# Editing a nanobody against a phage terminase small subunit

The target was a P27-family phage terminase small subunit from Dysgonomonas, possibly a single domain of it. The binding site comprised its extended N-terminal segment and the following helix, both rich in basic residues.

Target sequence: MAVKFRIPKNVSPETSKFIRDVLKELNNKGTIQDIDLGALNMLTVSYEMYFQAGAKLLKDGPLTKNKYGDIIPHPAQTIATKNYAQVMKIMTEYGLTIKSRTSMKTVSTEGQEKSSLDKFFDGKK

Starting nanobody: QVQLVETGGGLVQAGGSLRLSCAASGRTFDTLTVAWFRQAPGTEREFVALILWDGRTNYADSVKGRFVISRDNDKNMAYLQMNSLKSEDTAIYYCGATNILSTSGDLREEDFDYWGQGTQVTVSS

Predicted complex (target, then binder):
Amino acid sequence: MAVKFRIPKNVSPETSKFIRDVLKELNNKGTIQDIDLGALNMLTVSYEMYFQAGAKLLKDGPLTKNKYGDIIPHPAQTIATKNYAQVMKIMTEYGLTIKSRTSMKTVSTEGQEKSSLDKFFDGKK
Amino acid sequence: QVQLVETGGGLVQAGGSLRLSCAASGRTFDTLTVAWFRQAPGTEREFVALILWDGRTNYADSVKGRFVISRDNDKNMAYLQMNSLKSEDTAIYYCGATNILSTSGDLREEDFDYWGQGTQVTVSS
């Protein structure tokens, strides 16, 4: 089924590359539909939030001080953790991890041959 | 934000060739679908050709076999090679871009968010 997905503006180049790769893989499976666009949007936003929070943590470290001088977890830790969980959940539901992709591929089919270009897009069913 | 500038237009004899170029500013050019549209005086802008972010192409029937669209993501450039030009090809040619990821390439003028200023192509009989 043909679908149109508008990548949210102002996402990082890293997030843009990620969602492009995701759409290529889902299109190769031939099962993506308009109702899946909501999941793609949630995946894009969650990945971007995870990416930004992770970058902040790498720069600042995992700890910070509150107004009393106590050492506490950096606020970005919760943002990173929650969005990482959402990213992984969506990727697993769509068979985008090695384990879930292998399981789904074994059930449906694998490796129709020939066509060096089919690796990018296969309009199969 | 993406800005587009077209070049390569001019006067050419019927049967001749021209190559249009579309230069893009912005670090996300490789994520965009790029298209050429054209507009003759007194007409609406009409689709000519597009090249998807993954390199697939679609052409209007009126130019199929005569025009070739291509892209060079390293240079942030898209090209339209126009061969066997006819007087009917006389128009202002516009480069457009969108961050809509289409699985089919079924994109319409309203799907494009960024536009260049246009370049005139005139085909003398």

Nothing was measured; all structures and effects on binding were predicted by a model. Each step edited the best design so far, called the reference. Numbering is sequential along each chain and follows no antibody scheme.

## 1. R27W, L101F, T103I and D113W

When R27W, L101F, T103I and D113W were introduced, predicted binding weakened greatly. In the reference, L101 and T103 of CDR3 paired their backbones with target F5 and V3, as neighbouring strands do. Binder D113 formed a salt bridge with target R6, and binder R27 rested against target P13. The variant could not be placed reliably, and no single edit could be blamed.

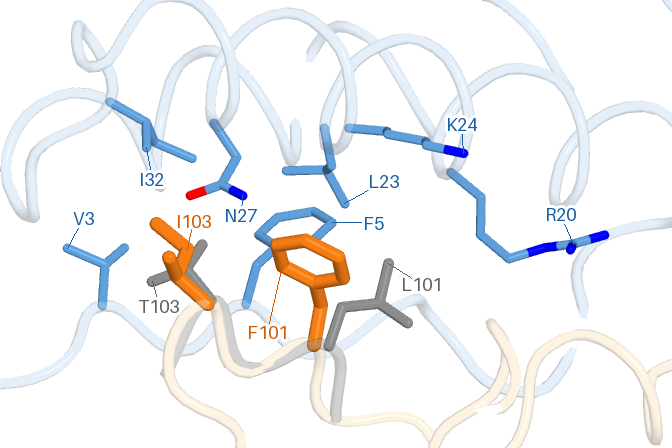
Binder edits T103I and L101F near target V3, F5 and L23, with old side chains gray, new ones orange and target residues blue. Each close-up shows one of several predicted models, with close polar atoms joined by dashes; the discussion ignores those that don't recur across predictions.

## 2. T31I, N99P, T103I and D106N

Next to the reference, the variant with T31I, N99P, T103I and D106N was predicted to bind far worse. Binder N99 had hydrogen-bonded to target R6 and the backbone of I7. Proline lacks a backbone NH and isoleucine lacks threonine's hydroxyl, so the edits at 99 and 103 may have disrupted the strand pairing, though no dependable structure emerged to show it.

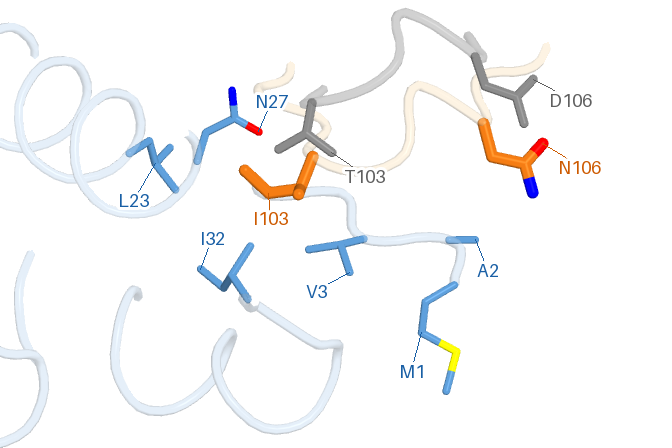
Binder edits T103I and D106N near target A2, V3 and N27.

## 3. D30S and T31I

According to the model, D30S and T31I together likely had little effect on binding. Binder S30 gave up the salt bridge to target R20, while I31 lay against target I7 and S16 instead of S16 and R20. New nonpolar contact may have offset the lost charge pair. Neither edit was kept.

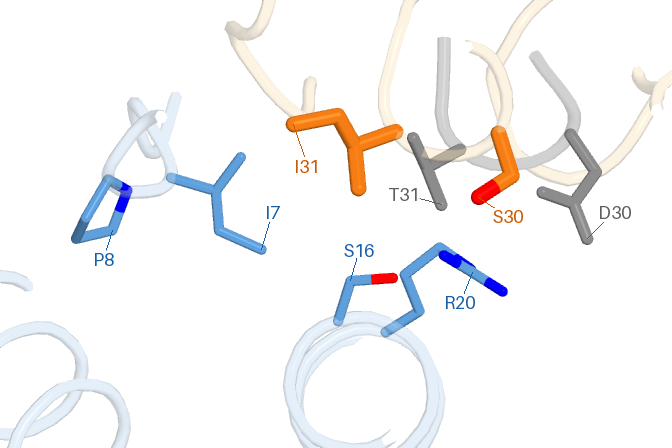
Binder edits T31I and D30S near target I7, S16 and R20.

## 4. T103Q

The T103Q variant probably bound less strongly, by the model's estimate. Binder T103 had hydrogen-bonded to the backbone of target V3 while nestling among V3, L23 and N27. Glutamine gave no trustworthy arrangement. It is polar too, but longer, which suggested that this spot suits a compact side chain.

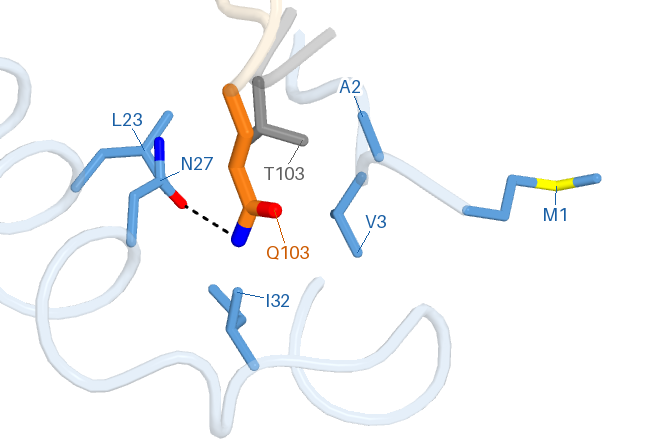
Binder edit T103Q among target V3, L23, N27 and I32.

## 5. R27F, D54K, L107D and D111E

Predicted affinity after R27F, D54K, L107D and D111E was sharply reduced. Target K4 had been held by binder L107 through packing and D111 through a salt bridge. Both partners changed, and D54K put a positive charge where the binder had grazed target K24. Either could have hurt, but the variant's placement was too uncertain to tell.

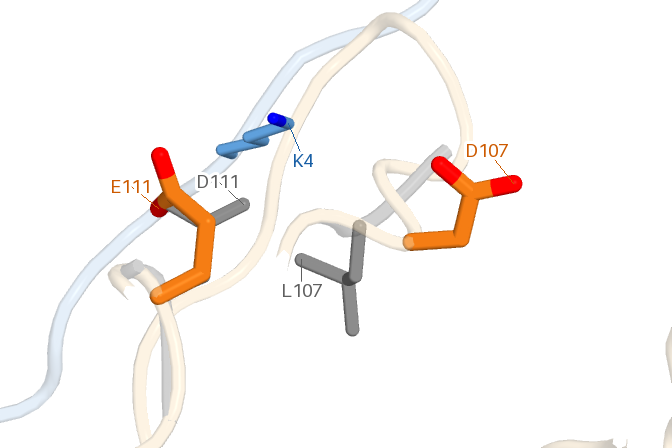
Binder edits D111E and L107D beside target K4, with the variant laid onto the reference's pose.

## 6. I100Y

The binder was modified through I100Y, and its computed affinity fell. Binder I100 had lain against target K4 and R6, whose long side chains offer nonpolar stems. The model found no convincing complex with tyrosine, perhaps because the ring was too bulky there.

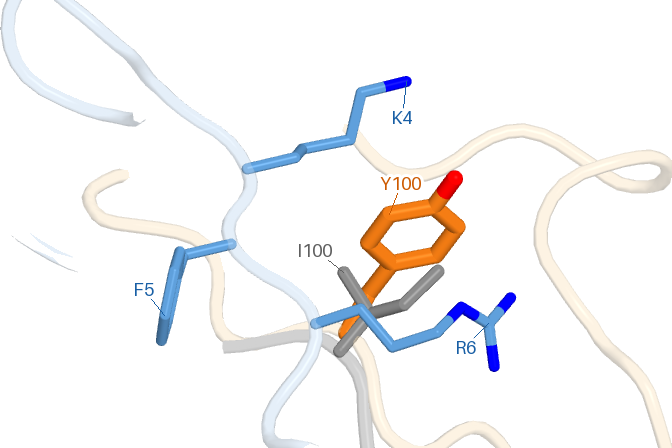
Binder edit I100Y beside target K4, F5 and R6.

## 7. L32A, V34M, W53Y and G105P

When L32A, V34M, W53Y and G105P were introduced, predicted binding stayed about the same. Of these positions, only 53 steadily touched the target, and tyrosine there kept tryptophan's contact with target R20 but lost L23 and K24. Gains elsewhere, including a hydrogen bond from binder R27 to the backbone of target V11, may have compensated. The starting design remained the reference.

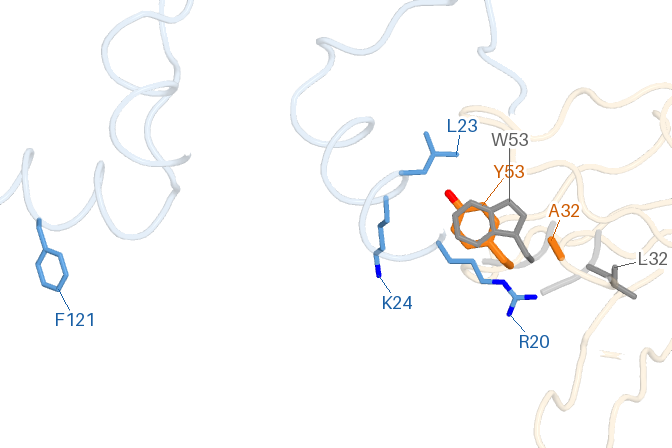
Binder edits W53Y and L32A with target R20, L23 and K24.

## 8. L101Y

Compared with the reference, the L101Y variant was predicted to bind better. Leucine had packed against target I7, R20 and L23. Tyrosine kept the L23 contact and the backbone pairing with target F5, and reached along the helix to pack against and hydrogen-bond with N27. A longer, aromatic side chain apparently suited this surface. L101Y was carried forward.

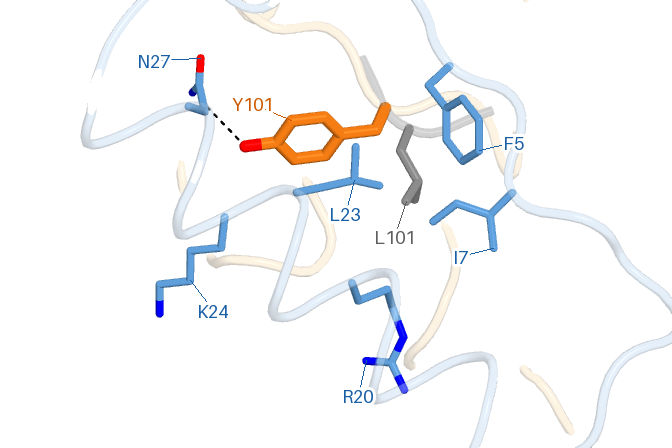
Binder edit L101Y near target F5, L23 and N27.

## 9. I100E

From what the model said, I100E likely diminished binding severely. Glutamate might seem a natural partner for target K4 and R6, yet no reliable complex resulted. Together with step 6, this suggested that isoleucine's compact, nonpolar fit mattered more here than opposite charge.

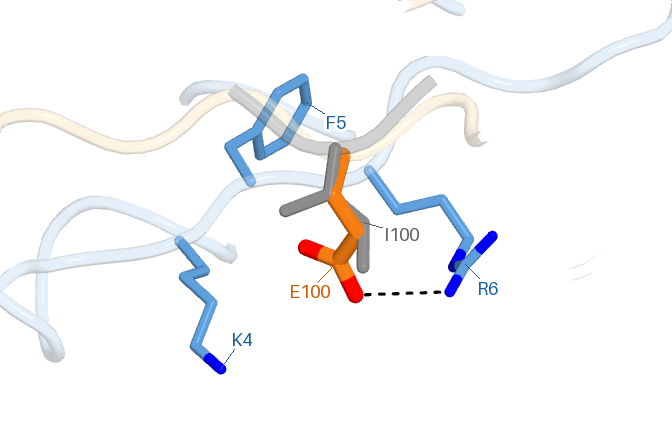
Binder edit I100E beside target K4, F5 and R6.

## 10. T33D and D113T

The variant with T33D and D113T probably bound more strongly, as modelled. Binder position 33, previously without a stable contact, gained a salt bridge to target R20, and the backbone of nearby binder T31 also bonded to that arginine. Binder T113 traded the salt bridge with target R6 for a hydrogen bond. The new charge pair was a plausible cause, but neither edit was tested alone. Both entered the reference.

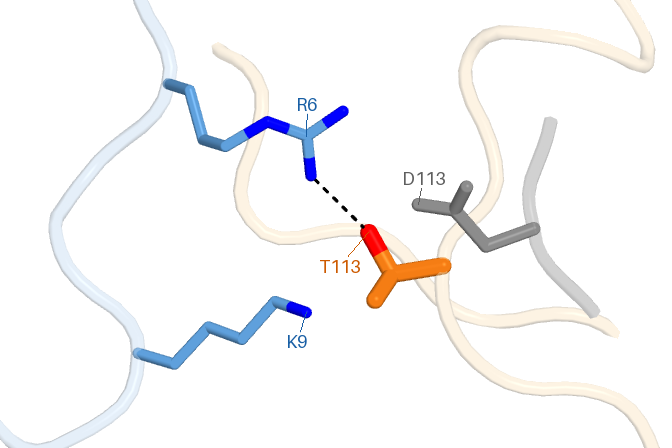
Binder edit D113T near target R6 and K9.

## 11. D33W, N99Y, I100T and S102Y

After D33W, N99Y, I100T and S102Y, expected affinity was greatly reduced. The edits removed the acid facing target R20 and rewrote much of the stretch running along target K4 to I7. Without a credible structure, their effects could not be separated.

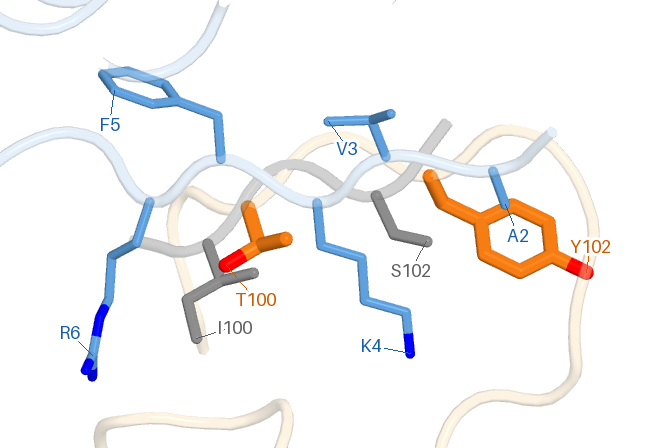
Binder edits S102Y and I100T along target A2 to R6.

## 12. L32Y and W53Y

The binder received L32Y and W53Y, and its predicted affinity held roughly steady. The contacts changed just as little: binder position 32 still only brushed target R20, and position 53 still leaned on it. The reference was retained.

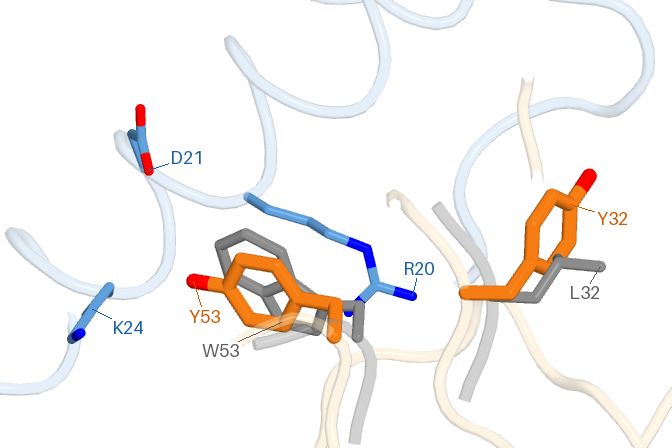
Binder edits W53Y and L32Y near target R20, D21 and K24.

## 13. S102W and T103L

Once S102W and T103L were introduced, modelled binding weakened drastically. Binder S102 had touched target K4, while T103 fitted among target V3, N27 and I32. The variant had no well-defined placement. Added bulk and the lost threonine hydroxyl were plausible causes, in keeping with the earlier replacements of T103.

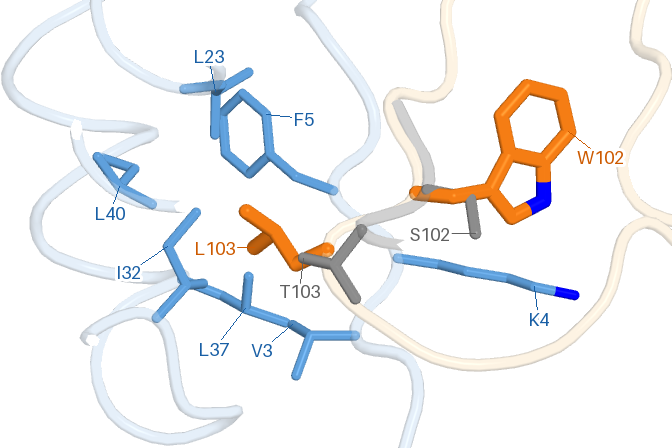
Binder edits T103L and S102W near target V3, K4 and I32, with the variant laid onto the reference's pose.

## 14. L32Y, W53Y, Y101F and T113D

Next to the reference, the variant with L32Y, W53Y, Y101F and T113D was predicted to bind better. Binder F101 lost the hydrogen bond to target N27 but packed against L23, K24 and N27, suggesting that the hydroxyl was dispensable. Binder D113 restored the salt bridge to target R6 and touched K9. Binder Y53 hydrogen-bonded to target D21 and the backbone of R20, while binder Y32 stayed marginal.

Elsewhere, binder D54 paired with target K24 and binder R27 bonded to the backbones of target K9 and V11, although binder N99 lost hydrogen bonds. Since L32Y and W53Y had been neutral in step 12, the gain probably came from the other edits or from the combination. All four were kept.

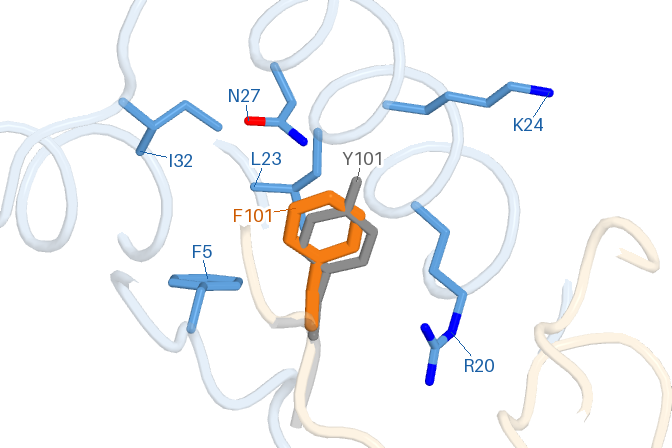
Binder edit Y101F near target F5, L23, K24 and N27.

## 15. T98Y and D106E

By the model's account, T98Y and D106E likely diminished binding greatly. Binder T98 and D106 had made backbone hydrogen bonds to target R20 and K4, respectively. With the larger side chains, the binder shifted, these bonds gave way to glancing contacts, and binder R27 lost its hold on target K9 and V11. Side-chain size may thus matter even where the backbone makes the contact.

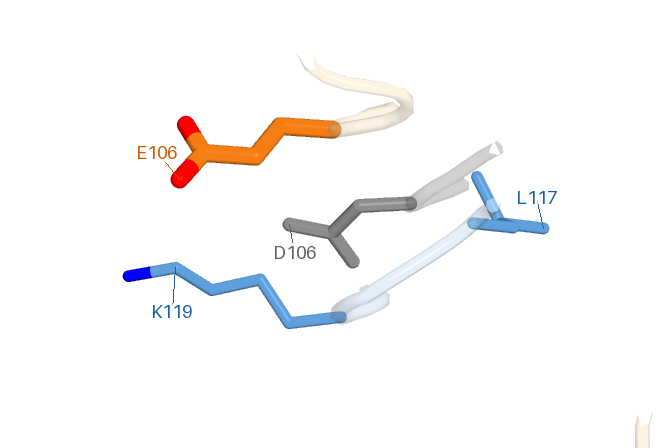
Binder edit D106E near target L117 and K119, with the old binder laid onto the new pose.

## The resulting design

The best design came from step 14 and was predicted to bind far better than the start. It carried L32Y, T33D, W53Y and L101F, with position 113 back at its original aspartate.

Final nanobody: QVQLVETGGGLVQAGGSLRLSCAASGRTFDTYDVAWFRQAPGTEREFVALILYDGRTNYADSVKGRFVISRDNDKNMAYLQMNSLKSEDTAIYYCGATNIFSTSGDLREEDFDYWGQGTQVTVSS

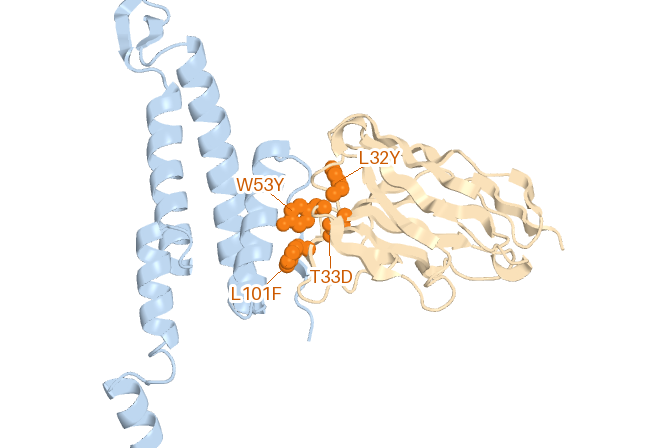
The final complex, with the target pale blue, the binder pale orange and side chains differing from the start as orange spheres.

## What this target wants

The predictions favored a CDR3 that paired its backbone with target I7, F5 and V3 through binder positions 99, 101 and 103. Along that stretch, they favored isoleucine at 100, an aromatic ring at 101 against the target helix, and compact threonine at 103.

Around this core, the best model met the target's basic residues with binder acids: D33 for R20, D54 for K24, D111 for K4 and D113 for R6. Binder position 53 accepted tryptophan or tyrosine against target R20, and binder R27 held the target's loop backbone.

The predictions disfavored an acid or a large ring at binder position 100 and a longer side chain at 103. With less certainty, since these edits came in groups, they also argued against replacing binder N99 or adding bulk at 98, 102 and 106.